User: The target is an RHS domain-containing protein from Vibrio vulnificus, possibly just one domain of it.

Target sequence: MTETGTTEFIWQGSQLISEYHNRKYRWYFYLPNSHTPIMLVEDEQCYFYQCDQIGTPLALVDEQGSVVWQARYDTYGRAHIEVES

Starting minibinder: PPNLTPEERKKIAEIWAEQLVKTFKVMAKTTGVKVSEEEFEEIYKILAKIIEEMGGRVYPRLIIAFLRFLKNQSPNAFEEFKEDLKEIVKKYQ

A model of the two together, with the target as the first chain:
């Protein structure tokens, strides 16, 4: 049973494959043999990750090219969300 | 990436197809849809060919097609999925 605000996480080994929240699956896809994410799929919509050189997510862009999520990281590696849709 | 040799494209496509099938198996299990090992072997072969013809790139349409297959309650769902994959191949030839 999933309640509002509750997210179920589905793993394959050490990789997060899906989040189940509010009766919707969010699916994550990665480069082969890597933890660098490349795509997120939700509601049959594809979103593309932009990552830095080591694979840290910087932004998520929709199929129209609009940024729907963006983060900045401080000197301690903590993410500060700058754009969230 | 551009400028891959034909052998590099084939190898990258096989690596990608293997990765996608592993993820697809989790997706099927998570959603409660039964897909046989024989069916996943066919999916692997078709995906490897498509990705090779796409230059080693994973086209989002492939993932969306599998998600639609998981939602398709028709007794012909797998055959419809395979046809969807074949249409994607034709589009990129």
């Amino acid at each position: 049973m999933t309640e509002t605000g509750t997210t179920e996480f589905i793993w394959q080994g050490s990789q997060l494959i899906s989040e189940y929240h509010n009766r919707k699956y969010r699916w994550y896809f990665y480069l082969p043999n890597s933890h660098t994410p490349i795509m997120l799929v939700e509601d049959e919509q594809c979103y593309f990750y932009q990552c830095d050189q080591i694979g840290t997510p910087l932004a998520l862009v929709d199929e129209q090219g609009s940024v729907v999520w963006q983060a900045r990281y401080d000197t301690y590696g903590r993410a500060h969300i700058e754009v969230e849709s | 990436p551009p400028n891959l040799t034909p052998e590099e494209r084939k190898k990258i496509a096989e690596i990608w197809a293997e990765q996608l099938v592993k993820t697809f198996k989790v997706m099927a299990k998570t959603t409660g849809v039964k897909v046989s090992e024989e069916e996943f072997e066919e999916i692997y072969k078709i995906l490897a060919k498509i990705i090779e013809e796409m230059g080693g790139r994973v086209y989002p349409r492939l993932i969306i097609a599998f998600l639609r297959f998981l939602k398709n309650q028709s007794p012909n769902a797998f055959e419809e999925f395979k046809e969807d994959l074949k249409e994607i191949v034709k589009k990129y030839q």

How does this design sit?

Reply: All structures and binding effects here are predictions, with no binder made or tested. Two binder helices lie against the target's strands and loops. Along helix 1, I15, W16 and Q19 gather around target P32, while T23, V26, M27, T30 and T31 cover a stretch that includes the target's aromatic Y25, W27 and F29. In helix 3, P60, I63, I64 and L67 add packing, and R68 and K71 form salt bridges with target E44.

User: What does L20V do in helix 1?

Reply: It is expected to reduce affinity. L20 only grazes target F29, and the shorter valine has no lasting contact. Binder M27 also loses target F29, and binder I63 loses target M39, so leucine may support its neighbors' packing. The starting design remains the parent sequence.

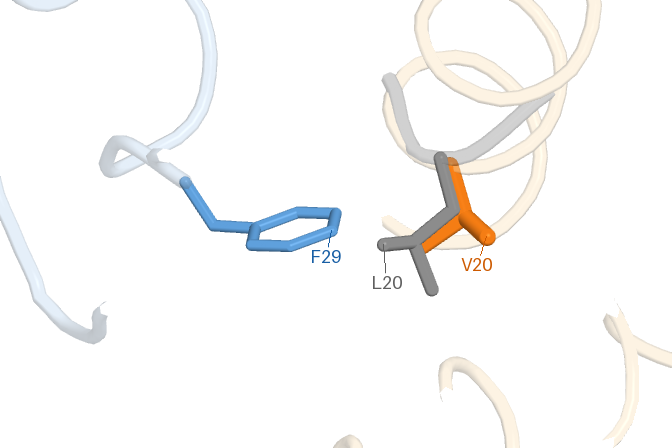
L20V beside target F29, with the old side chain gray, the new one orange and target residues blue. Throughout, dashed lines are the polar contacts of just the one model drawn; the text follows the consensus of the predictions, so the two can differ.

User: And T31V, further along that helix?

Reply: This candidate is a better predicted binder and becomes the parent sequence. Both side chains rest against target Y25 and W27. Valine replaces threonine's hydroxyl with a methyl, which probably suits those aromatic rings. A salt bridge also appears between binder R61 and target E63.

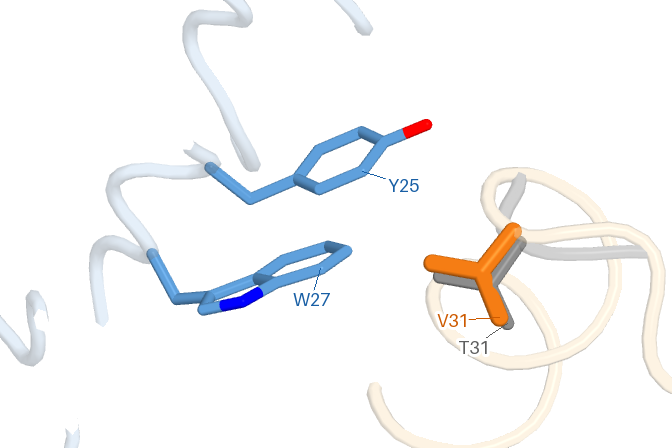
T31V with target Y25 and W27.

User: How about T23D with L67I?

Reply: The pair is predicted to improve binding, and both changes carry forward. D23 lies against target F29, as threonine does. In helix 3, the parent's L67 touches only target W27, whereas isoleucine also reaches target V41. Binder Q19 gains a hydrogen bond to the backbone of target N33. Fuller hydrophobic packing may help, but neither change can be credited alone.

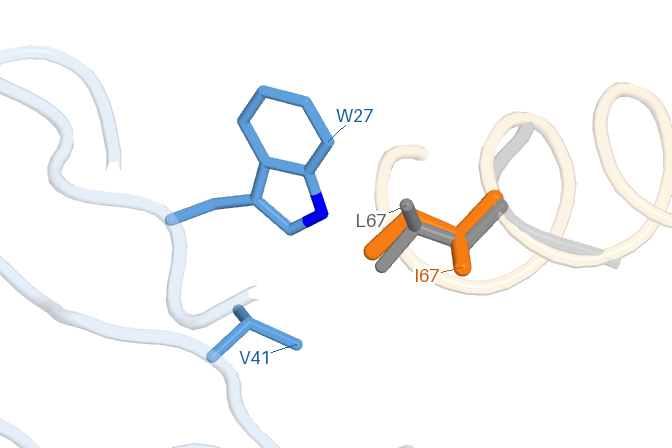
L67I with target W27 and V41.

User: What follows from D23E and K71W?

Reply: Together they are predicted to impair binding, so neither is kept. E23 still meets target F29. In helix 3, W71 gives up lysine's salt bridge with target E44 and leans on target Y25, while binder Y59 picks up target M39. The lost charge pair or the longer acid could be responsible.

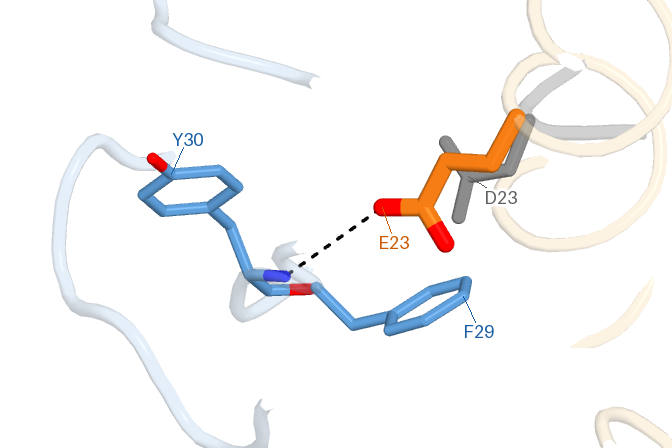
D23E with target F29 and Y30.

User: Suppose the changes are D23V and I64F.

Reply: That candidate is expected to be a much weaker binder and is dropped. V23 stays on target F29. F64 keeps isoleucine's contacts with target V41 and E44 and adds target Q45 and C46. Although binder L20 gains target F29, the Q19 hydrogen bond disappears, binder M27 leaves target F29, and binder P60 leaves target M39. The bulky ring may shift the helices, though losing D23 could also matter.

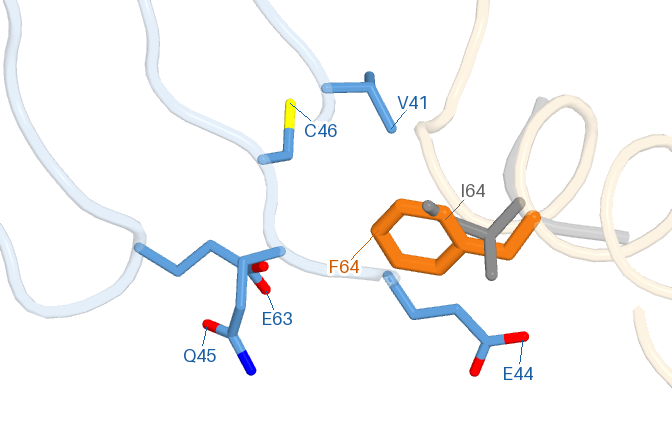
I64F with target V41, E44, Q45, C46 and E63.

User: What about M27E with R61E?

Reply: These changes are predicted to be severely damaging, and the parent sequence stands. M27 normally nestles against target W27 and F29, while R61 has no stable contact in this parent's model. The candidate cannot be placed reliably, so its contacts are unknown. Burying a charge against aromatic rings is plausibly costly, and E61 might also repel target E63.

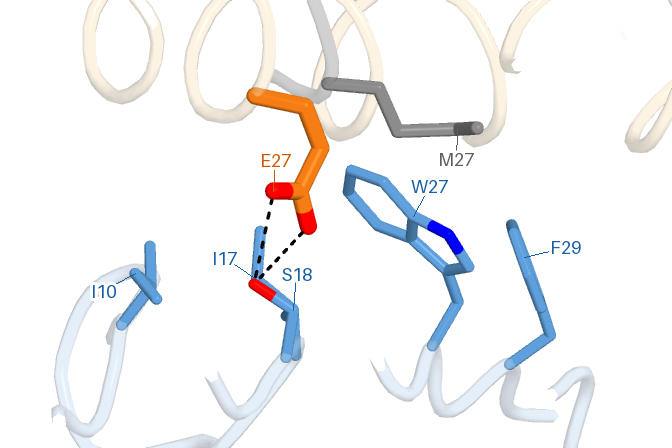
M27E with target I10, I17, S18, W27 and F29.

User: Does G56L matter, in helix 3?

Reply: It is expected to enhance affinity and joins the parent sequence. Neither residue holds a contact with the target, so the interface offers no explanation. Leucine generally favors helices more than glycine does and may steady the binder's fold.

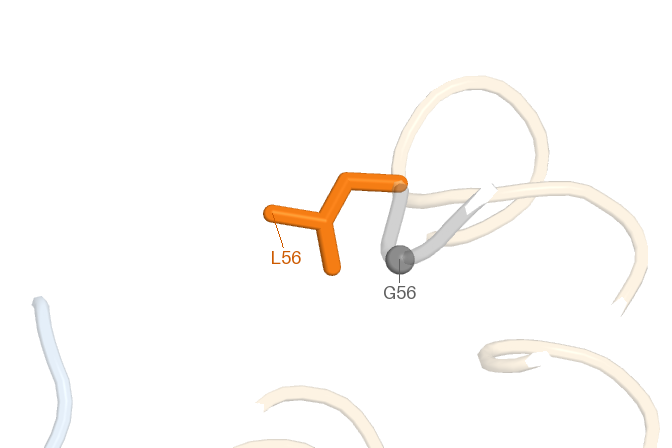
G56L, with the old binder laid onto the new pose and no target residue close enough to draw.

User: How does M27I fare?

Reply: It is predicted to be tolerated, without a gain, so M27 stays. Isoleucine covers the same target W27 and F29, suggesting that another hydrophobic side chain can serve. Binder I67 loses target W27 and V41, and binder K71 loses its salt bridge, at no evident net cost.

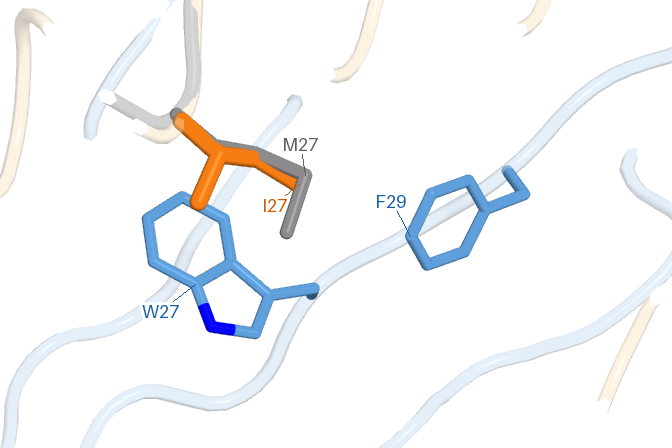
M27I with target W27 and F29.

User: And T5S together with I15L?

Reply: Predicted binding is essentially unchanged, and neither is adopted. Binder position 5 lies in a loop and engages the target with neither side chain. In helix 1, L15 rests on target P32 as isoleucine does, an exchange between similarly sized hydrocarbons.

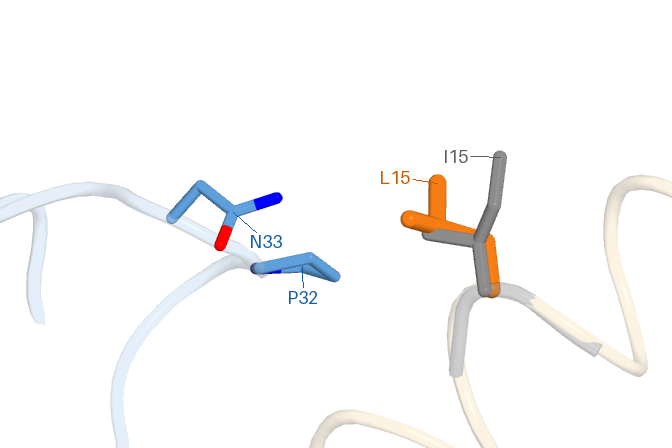
I15L with target P32 and N33.

User: What happens with I63F in helix 3?

Reply: It makes a far poorer predicted binder and is discarded. Isoleucine touches target F29, and phenylalanine reaches target M39 too. Binder V26 gains target Q12, but Q19 loses its hydrogen bond to target N33. The ring may be too large to fit without shifting the binder, so extra contacts need not mean a better fit.

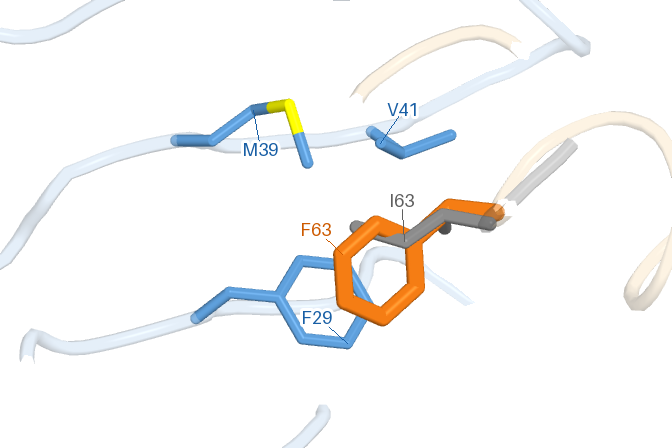
I63F with target F29, M39 and V41.

User: What about D23I and V26M, both in helix 1?

Reply: They are expected to reduce affinity sharply, so the parent sequence holds. I23 remains against target F29, but M26 meets target Q12 in place of valine's partner, target I17. Binder I15 comes off target P32, and the Q19 hydrogen bond is lost. Either change might be displacing the helix.

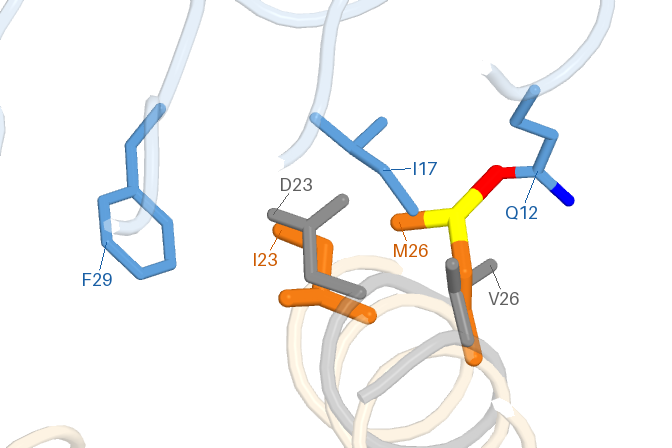
V26M and D23I with target Q12, I17 and F29.

User: Does F78Y have an effect?

Reply: It is predicted to be neutral and is not retained. This helix 4 position makes no sustained target contact with or without the added hydroxyl.

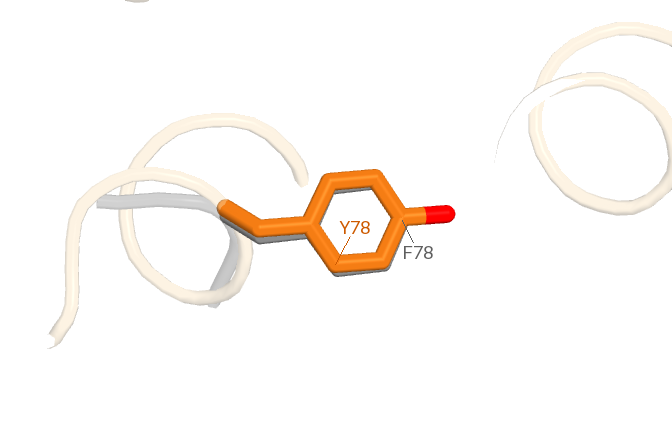
F78Y, with no target residue near enough to draw.

User: And reversing a charge with K11E?

Reply: Expected affinity stays about level, so K11 remains. Neither side chain engages the target from this part of helix 1, which may explain why the charge matters little.

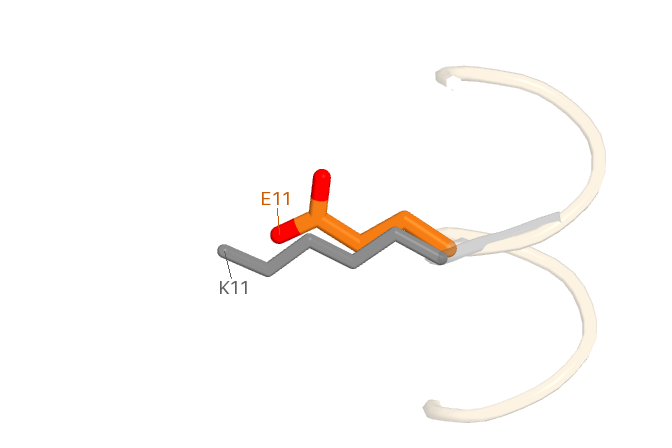
K11E, with no target residue within drawing range.

User: What if K11E comes with R61A?

Reply: The combination is predicted to be tolerated, with no advantage, and is set aside. E11 again stays clear of the target. Alanine removes the salt bridge that R61 makes with target E63 in the current parent. Since K11E alone looks neutral, that bridge seems dispensable.

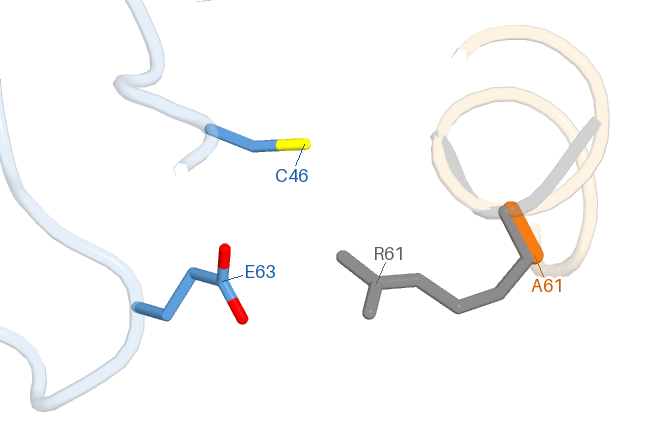
R61A with target C46 and E63.

User: How does E80D compare?

Reply: It is predicted to bind about as well, leaving the parent sequence as it is. The change shortens an acid in helix 4, and neither version has a lasting target contact.

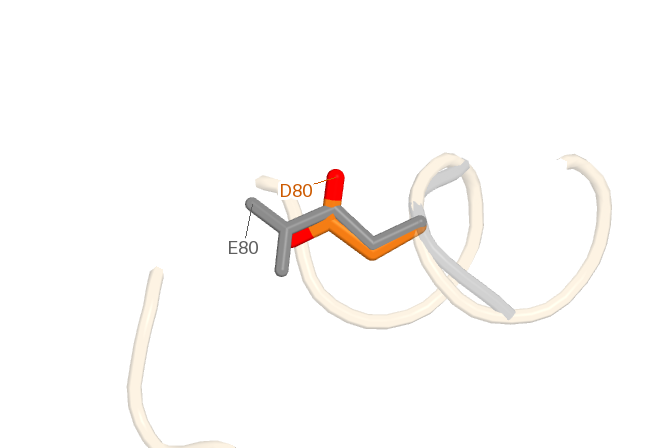
E80D, with no target residue close enough to show.

User: What does P60G do in helix 3?

Reply: Little change in affinity is expected, and P60 is retained. Proline sits against target M39, C46 and F48, whereas glycine only brushes the first two. Binder I63 gains target V41, and K71 loses its salt bridge. The contacts do not clearly explain why so little is lost.

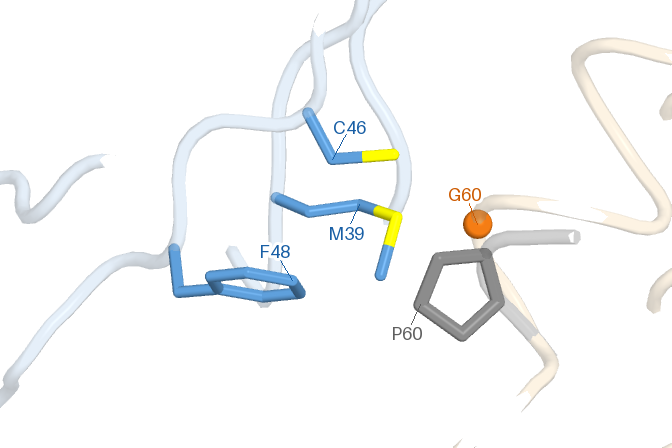
P60G with target M39, C46 and F48.

User: And Q19I with M27L?

Reply: This candidate is expected to be a weaker binder and is not kept. L27 preserves contact with target W27 and F29. I19 still touches target P32, but its side chain cannot hydrogen bond to target N33. Binder V26 gains target Q12, while binder I15 loses target P32 and binder W16 loses target L31 and I38. Glutamine may help anchor this end of the helix, though M27L could share the cost.

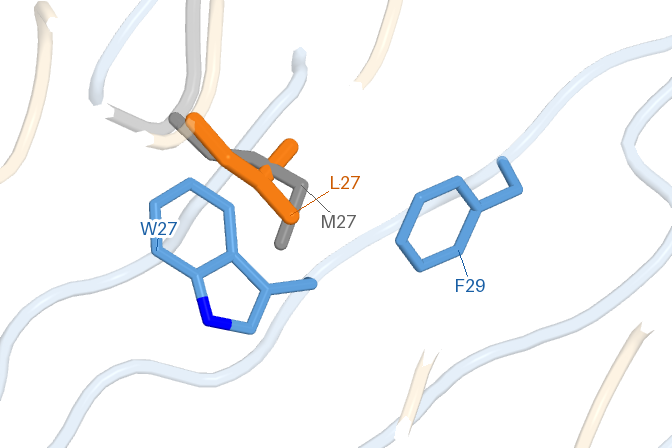
M27L with target W27 and F29.

User: Which design is best overall?

Reply: The one carrying T23D, T31V, G56L and L67I. It is a far better predicted binder than the start, with a confidently modelled interface.

Final sequence: PPNLTPEERKKIAEIWAEQLVKDFKVMAKTVGVKVSEEEFEEIYKILAKIIEEMGLRVYPRLIIAFIRFLKNQSPNAFEEFKEDLKEIVKKYQ

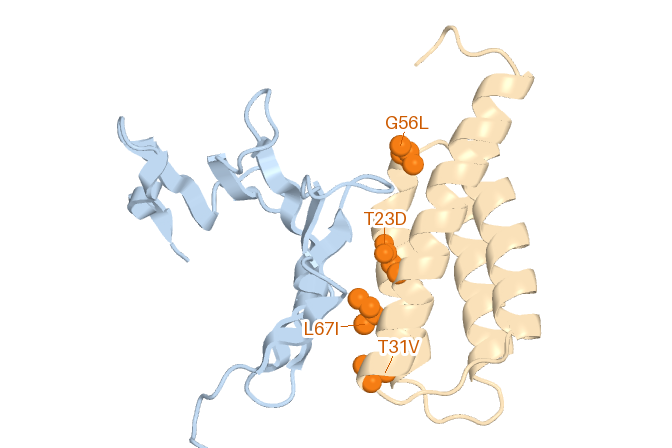
The final complex, with the target pale blue, the binder pale orange and side chains that differ from the start as orange spheres.

User: What does this target want from a binder?

Reply: The predictions favor modestly sized hydrophobic side chains over target Y25, W27 and F29: methionine or isoleucine at binder position 27, valine at 31, and isoleucine at 63 and 67, alongside T30. Around the target's P32 loop, they favor isoleucine or leucine at binder position 15, with W16 and a hydrogen-bonding Q19. Binder L20 and L56 appear useful despite little or no direct contact.

Binder D23 and V26 are worth keeping, although they change only in pairs. Binder R68 and K71 complement target E44, but the K71 and R61 salt bridges can each disappear without a clear predicted penalty. The predictions argue against phenylalanine at binder position 63 and, less certainly because other changes accompany them, against bulk at 64, tryptophan at 71 and an acid at 27.